The binder covers a stretch of an RlpA family septal ring lytic transglycosylase from Marinoscillum made up of two exposed strands, a helix and neighboring loops. It is a minibinder of 65 residues, with two strands and two helices. The structures and binding outcomes described here all come from computation, and none has been measured.

Target: MKNWLIVILCLVGFSLIAQEHTGLASFYGGQFHGRPTASGEIYDMEKMTAAHRTLPFGTMIRVTNLSNGQSVEVKVNDRGPFIDNRIVDLSFGAAKVIEMVNDGVIEVSLEIIQKDLAPKPVSNNSFFQIEINRLKPGGYGVQIMSFAQTDNYVSFVEQLQDQYPADQIILQSKMVNGQKVVGVLLGQYVDRSEAESHQQTLVTRYPDSYIVDYSRFSP

Starting binder: SKDEPYIIVILRFRGRVFTYLIPRTDMEAFSEVYQTLKIYLREKGVSPDELDEAFLKFYEEEQAE

Folding the sequences together gives this model.
């Protein structure tokens, strides 16, 4: 009878002490250097920083490479990653410290070493709407351009919106010949002939355009 | 699931509309769309807090399935 109370207390104590978690880590590609993070800080590949989905900005964490036991301390200044089993994205500099650059994606443990206790400034100057849903798409569109997934194509899309203000624009993430691309499409038509009619109005400006069946897209 | 094999992401901001169609099997592409939209909002001087929350919520729902 006495030994059971000791076991219960040990289990409770173990739960309160176990604050680290494990998962996969990756690191930022070079295209992000000089670009803003979610915190508003500019990403500097040489600084010891990280992205985390939920930890407050300014939180200091210790990231341990589980294959070699090396650790690095990083400041959380960005959000994400939003990909399966990845719990942290490291700056390139932090990735070098724990010798993960050649490995790409590794198993790590995280330990919180300092939380930022300063109150987060409240901002309410955001006037955008965001929707994220699941669907089974249908219909036909006219693909007029494609970009590598990592290209900066946003200015092209803004210019396209100015040129075709009545058109629906669809940005389709897909794989073409082993390369990840973003296709830029105009419209979502019920019938293929409607998409072909729209394509004819575009042929002078976009002579290499083609019809896409949204229902047959395969990742 | 096979019935809903894609993700649609719609950002509406200052008369701009960005509509993404992403295979549900390509969470790397989903993560890249987040980066693109976050950078866009920050470069316009806008906090992406509601973007962060929406992506987190969807990610958590996908993990629970």
């Amino acid at each position: 009878m006495k030994n059971w109370l000791i076991v219960i207390l040990c289990l409770v104590g173990f739960s309160l002490i176990a604050q680290e978690h494990t998962g996969l880590a990756s690191f930022y590609g070079g295209q992000f250097h000089g670009r803003p993070t979610a915190s508003g800080e500019i990403y500097d590949m040489e600084k010891m920083t990280a992205a985390h989905r939920t930890l407050p900005f300014g939180t200091m964490i210790r990231v341990t490479n589980l294959s070699n036991g090396q650790s690095v301390e990083v400041k959380v200044n960005d959000r994400g990653p939003f990909i399966d089993n990845r719990i942290v994205d490291l700056s390139f500099g932090a990735a070098k410290v724990i010798e993960m650059v050649n490995d790409g994606v590794i198993e790590v443990s995280l330990e919180i070493i300092q939380k930022d206790l300063a109150p987060k400034p409240v901002s309410n100057n955001s006037f955008f709407q965001i929707e994220i849903n699941r669907l089974k798409p249908g219909g036909y569109g006219v693909q007029i351009m494609s970009f590598a997934q990592t290209d900066n194509y946003v200015s092209f899309v803004e210019q396209l919106q100015d040129q075709y203000p009545a058109d629906q624009i669809i940005l389709q993430s897909k794989m073409v010949n082993g390369q990840k691309v973003v296709g830029v499409l105009l419209g979502q038509y019920v019938d293929r002939s409607e998409a072909e009619s729209h394509q004819q109005t575009l042929v002078t400006r976009y002579p290499d355009s083609y019809i896409v069946d949204y229902s047959r897209f395969s990742p | 699931s096979k019935d809903e094999p894609y993700i649609i992401v719609i950002l509406r901001f200052r008369g701009r509309v960005f509509t993404y169609l992403i295979p549900r099997t390509d969470m790397e592409a989903f993560s890249e769309v987040y980066q693109t939209l976050k950078i866009y909002l920050r470069e316009k001087g806008v906090s992406p807090d509601e973007l962060d929350e929406a992506f987190l919520k969807f990610y958590e729902e996908e993990q629970a399935e």

The binder's first strand pairs with the target backbone along Q129–L135, and its second with L171–S173. Its helices also reach a separate target patch that includes R79, F82 and I83. Each mutant is compared with the working design, the best sequence up to that point. Edits always refer to binder residues.

E50→K changes a glutamate in the second helix that rests against target F128. The edit is predicted to stabilize the complex, and the mutant becomes the working design. Lysine keeps that contact, while binder T19 loses touch with target I170, so the contacts alone don't explain the gain. A positive side chain may suit the electron-rich aromatic ring better than a carboxylate, or may ease repulsion among the binder's own nearby acidic residues.

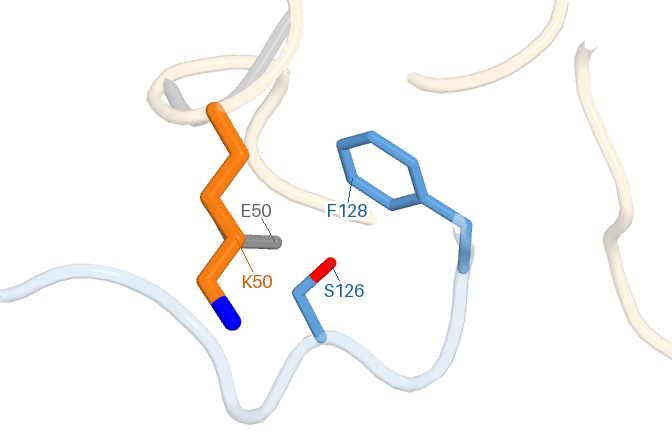
E50→K is shown near target S126 and F128, with the old side chain gray, the new one orange and target residues blue. Only one of the repeated predictions is pictured each time, with dashes for its possible hydrogen bonds; the text goes by what most predictions agree on, which may be fewer bonds.

K50→R replaces the lysine now lying against target F128. The calculation has no real preference, so lysine stays. Arginine keeps the ring contact and adds a hydrogen bond to the F128 backbone. The long, positive side chain they share probably matters more than the extra bond.

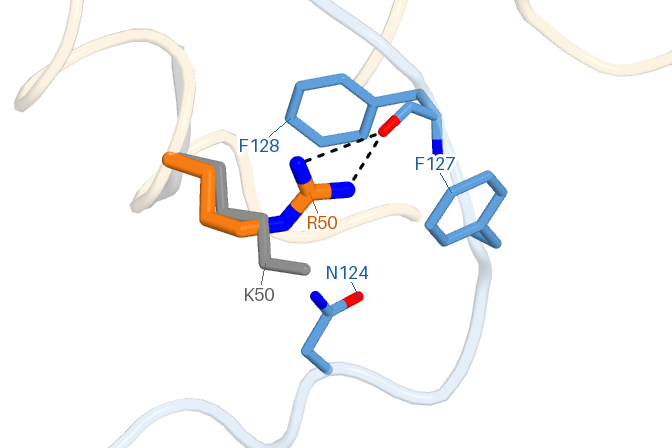
K50→R is shown with target N124, F127 and F128.

D3→K reverses a charge near the binder's N-terminus, where aspartate only grazes target K136. Predicted stability is about the same, and the edit is dropped. Lysine is just as peripheral, although a salt bridge from binder E65 to target R134 disappears. The position is probably too exposed to solvent for its charge to count.

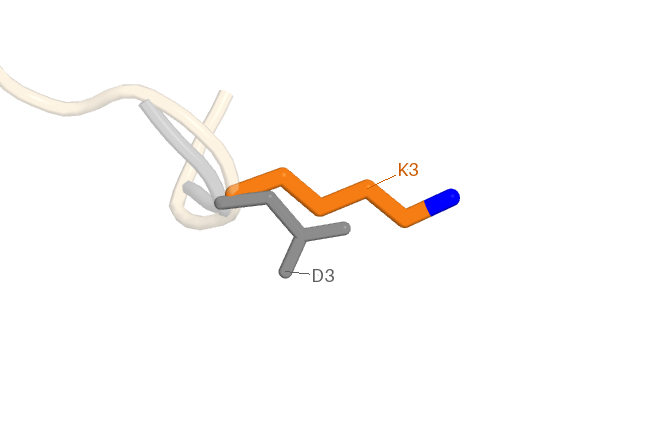
D3→K is shown with no target residue near enough to draw.

E4→D shortens a loop residue that leans on target R134 and L135. It is neither favored nor disfavored by the calculation, and E4 remains. Aspartate reaches the same residues, and binder F58 picks up target N133. Glutamate's extra length appears unnecessary.

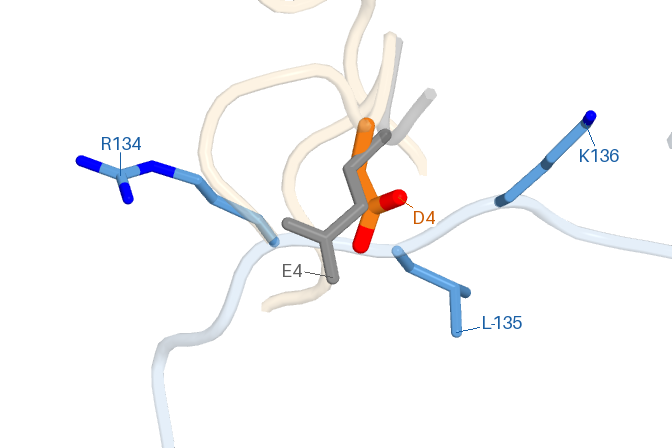
E4→D is shown beside target R134, L135 and K136.

V46→I enlarges a residue in the loop between the binder's helices, where valine touches target S126 and F128. The complex is predicted to be about as stable as before, so valine is kept. Isoleucine contacts target F127 and F128 instead, and binder F13 also meets F127. Either branched hydrophobic side chain seems able to cover this spot.

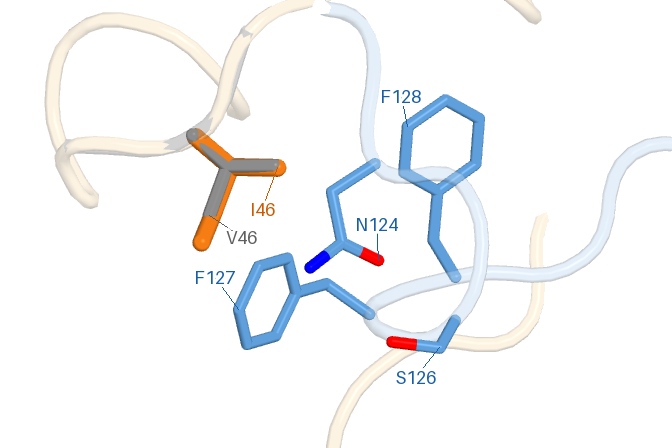
V46→I is shown with target N124, S126, F127 and F128.

E4→Q removes the charge from the glutamate next to target R134 and L135. The calculation sees little difference, and the edit is not retained. Glutamine preserves the contacts and hydrogen-bonds to the R134 backbone. An exposed bond like this may gain little over bonding to water.

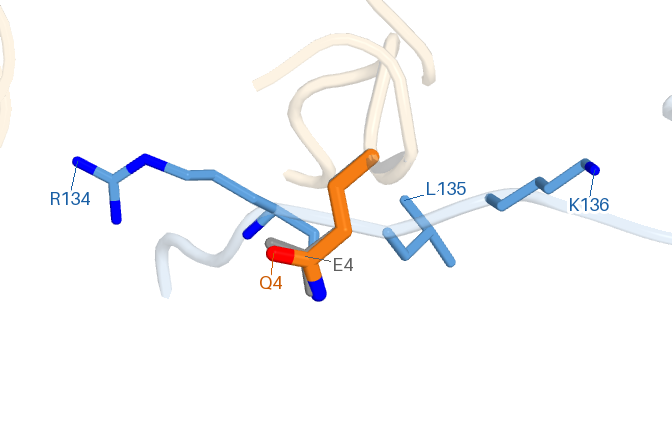
E4→Q is shown next to target R134, L135 and K136.

T25→L alters the loop after the binder's second strand, where threonine brushes target P219. This mutant is favored by the calculation and becomes the working design, carrying K50 and L25. Leucine itself makes no lasting target contact. Binder T19 regains target I170, while binder M27 and E28 let go of target I83, and binder F30 of target F82. Leucine might help the loop settle into a better shape, but the contacts give no clear explanation.

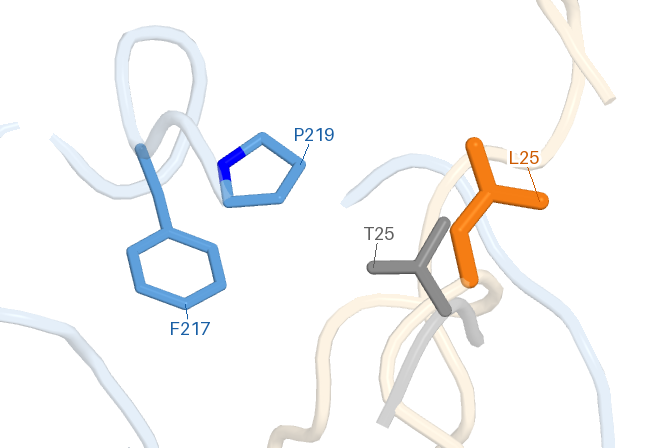
T25→L is shown near target F217 and P219.

D52→E lengthens an acidic residue in the second helix that by now has no consistent target partner. No appreciable change in stability is predicted, and D52 stays. Glutamate reaches target R79 and forms a salt bridge, which suggests that a link to this separate patch adds little.

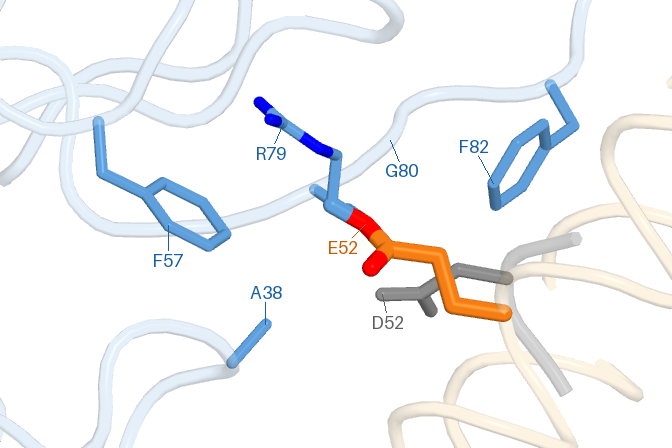
D52→E is shown with target A38, F57, R79, G80 and F82.

Y20→F removes the hydroxyl from a second-strand tyrosine that lies against target Y153 and L171 and hydrogen-bonds to Y153. The edit is predicted to destabilize the complex and is discarded. Phenylalanine retains the ring contacts but cannot make the bond, which is the likely cost. Renewed contacts with target F82 and I83 elsewhere do not compensate.

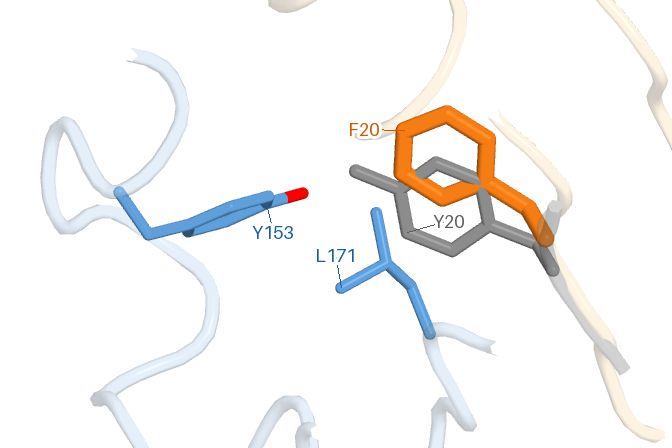
Y20→F is shown against target Y153 and L171.

E4→K puts a positive charge where glutamate meets target R134 and L135. The calculation is largely indifferent, leaving E4 in place. Lysine touches the same residues despite sharing the arginine's charge, presumably because its tip can turn toward solvent.

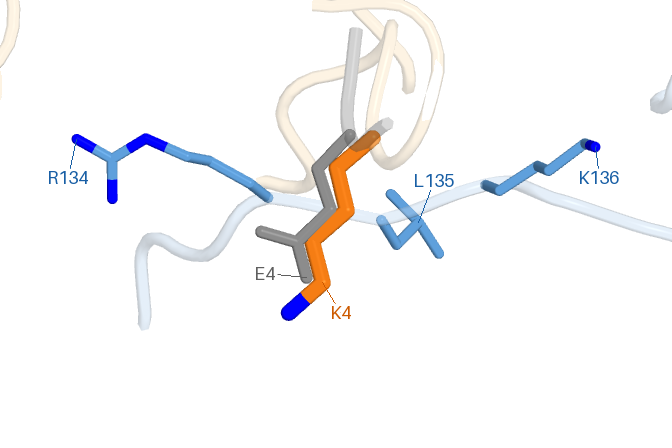
E4→K is shown alongside target R134, L135 and K136.

E4→L tries a hydrophobic side chain in that same contact with target R134 and L135. Predicted stability hardly moves, and the working design is unchanged. Leucine keeps the same neighbors. Since acidic, neutral polar, basic and hydrophobic residues all fare alike, this contact seems to depend little on side-chain chemistry.

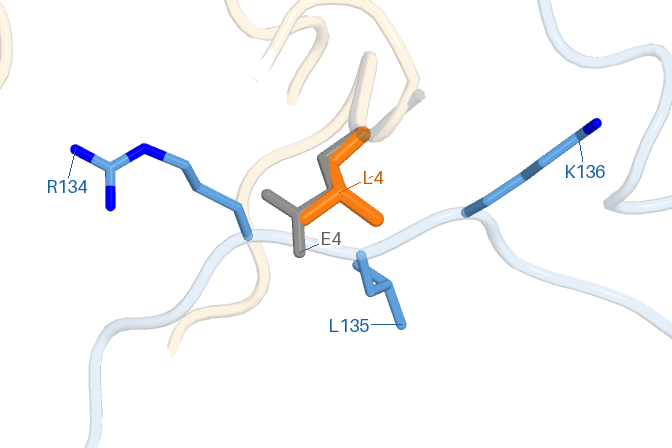
E4→L is shown near target R134, L135 and K136, with the old binder superimposed on the new pose.

R42→K swaps basic residues in the first helix, at a position no longer in regular contact with the target. The calculation favors neither, so arginine stays. Lysine finds no partner either, though the binder sits somewhat differently and its E65 pairs with target R134. A conservative swap outside the interface would be expected to matter little.

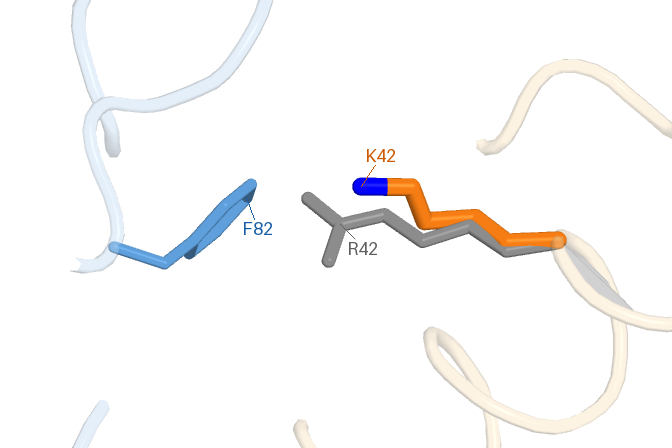
R42→K is shown with target F82, the old binder overlaid on the new pose.

F18→L shrinks a second-strand residue that sits on V154 and V157 of the target helix. The mutant is disfavored by the calculation and set aside. Leucine still touches both valines, but binder T19 loses target I170 and binder V46 loses target S126. The broad aromatic ring probably fills this hydrophobic space more completely, even though the partners are the same.

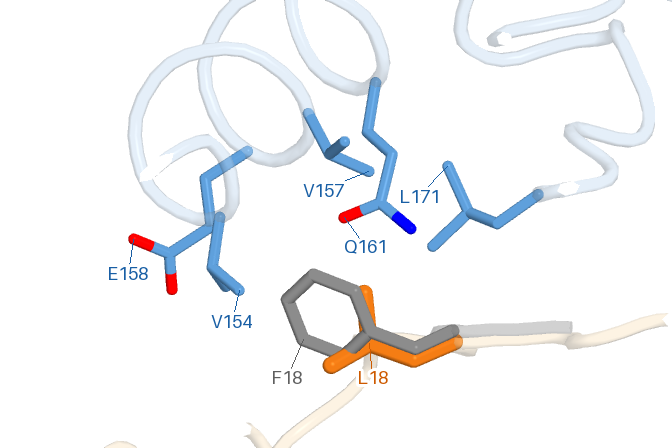
F18→L is shown among target V154, V157, E158, Q161 and L171.

T36→Y puts a large ring into the first helix, where threonine lightly touches target Y153 and V154. This is predicted to destabilize the complex severely, and T36 is kept. Tyrosine hydrogen-bonds to the backbone of target Q149, but binder Y20 loses its bond to target Y153 and binder Y40 no longer rests on target E158. The ring is probably too bulky and pushes the surrounding interface apart. A residue that makes little contact may still have little room to grow.

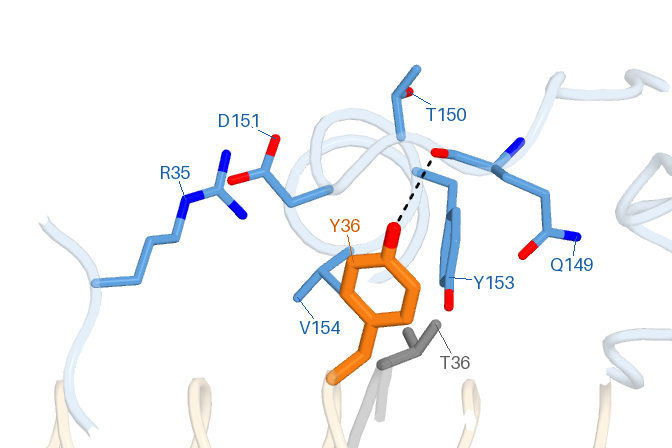
T36→Y is shown with target R35, Q149, T150, D151, Y153 and V154.

V46→A trims the valine that touches target S126 and F128. The calculation disfavors it, so valine remains. Alanine holds no persistent target contact. Given that isoleucine is tolerated, the position seems to need enough hydrophobic bulk to reach F128.

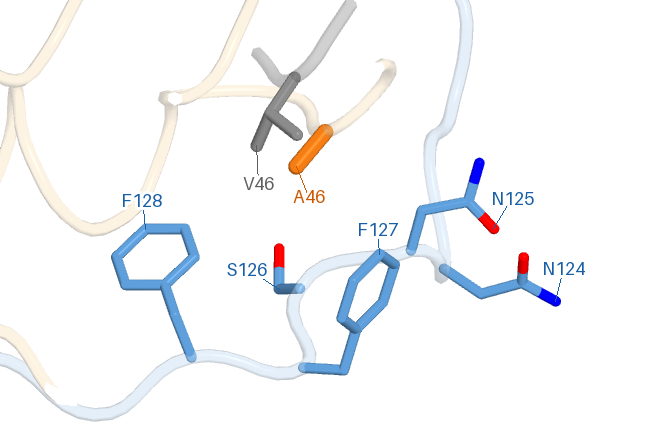
V46→A is shown near target N124, N125, S126, F127 and F128.

R14→T changes the turn between the binder's strands, where arginine only skims target N125. The complex is predicted to be similarly stable, and the edit is not adopted. Threonine has no regular target partner, and binder E65 forms its salt bridge with target R134. The arginine's glancing contact appears dispensable.

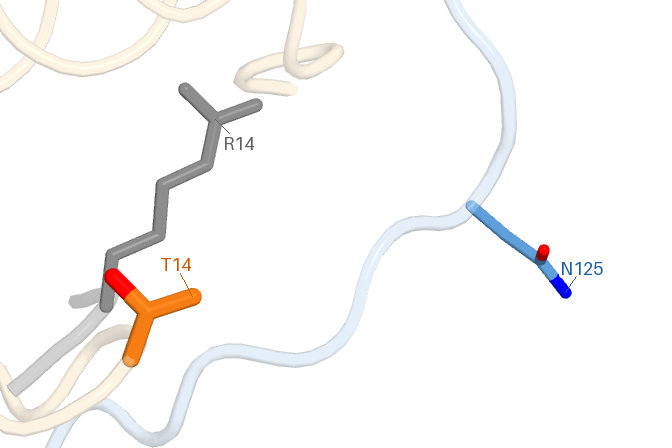
R14→T is shown with target N125.

F58→V reduces a second-helix residue that spans target I132, N133 and R134. The calculation treats the two about equally, and F58 stays. Valine reaches only I132, while binder E61 gains a salt bridge with R134. That pairing may offset the lost surface, or the I132 contact may be all this position needs.

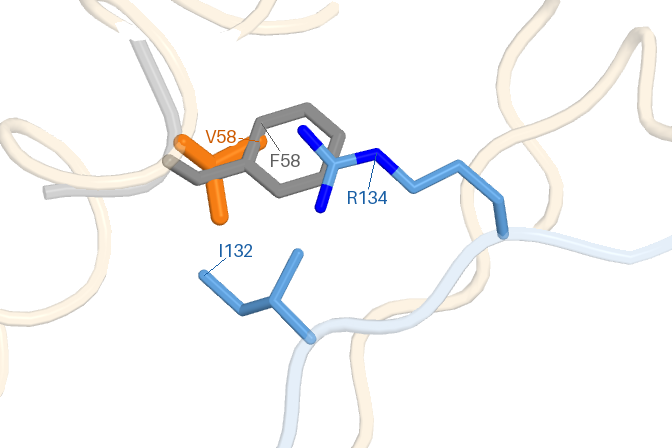
F58→V is shown beside target I132 and R134, with the old binder superimposed on the new pose.

The best design overall is the starting binder with E50→K + T25→L. It is favored over the start by the calculation, and its interface is predicted with confidence.

Final binder: SKDEPYIIVILRFRGRVFTYLIPRLDMEAFSEVYQTLKIYLREKGVSPDKLDEAFLKFYEEEQAE

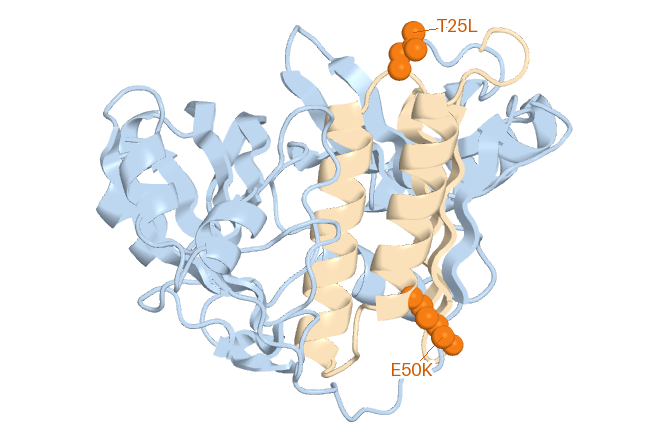
The whole final complex is shown with the target pale blue, the binder pale orange and the side chains that differ from the start as orange spheres.

The predictions favor a binder that pairs with both target strands, using Y6, I8, I10 and R12 along target Q129–L135, and T19 and L21 along target L171–S173. Against the target helix, they prefer the aromatic ring of binder F18 on V154 and V157, and the hydroxyl-bearing Y20 at Y153. Binder R16, Y40 and K44 also engage target E158, though no mutant tests them.

Around target F128, the calculation favors valine or isoleucine at binder position 46 and lysine or arginine at 50. Leucine is preferred to threonine at 25, apparently for an indirect reason. Binder positions 3, 4, 14, 42, 52 and 58 tolerate the substitutions tried.

The predictions argue against a bulky ring at binder position 36, trimming F18 or V46, and removing the hydroxyl of Y20. They also give little reason to chase extra peripheral hydrogen bonds or the target's R79, F82 and I83 patch, with which the final design keeps no steady contact.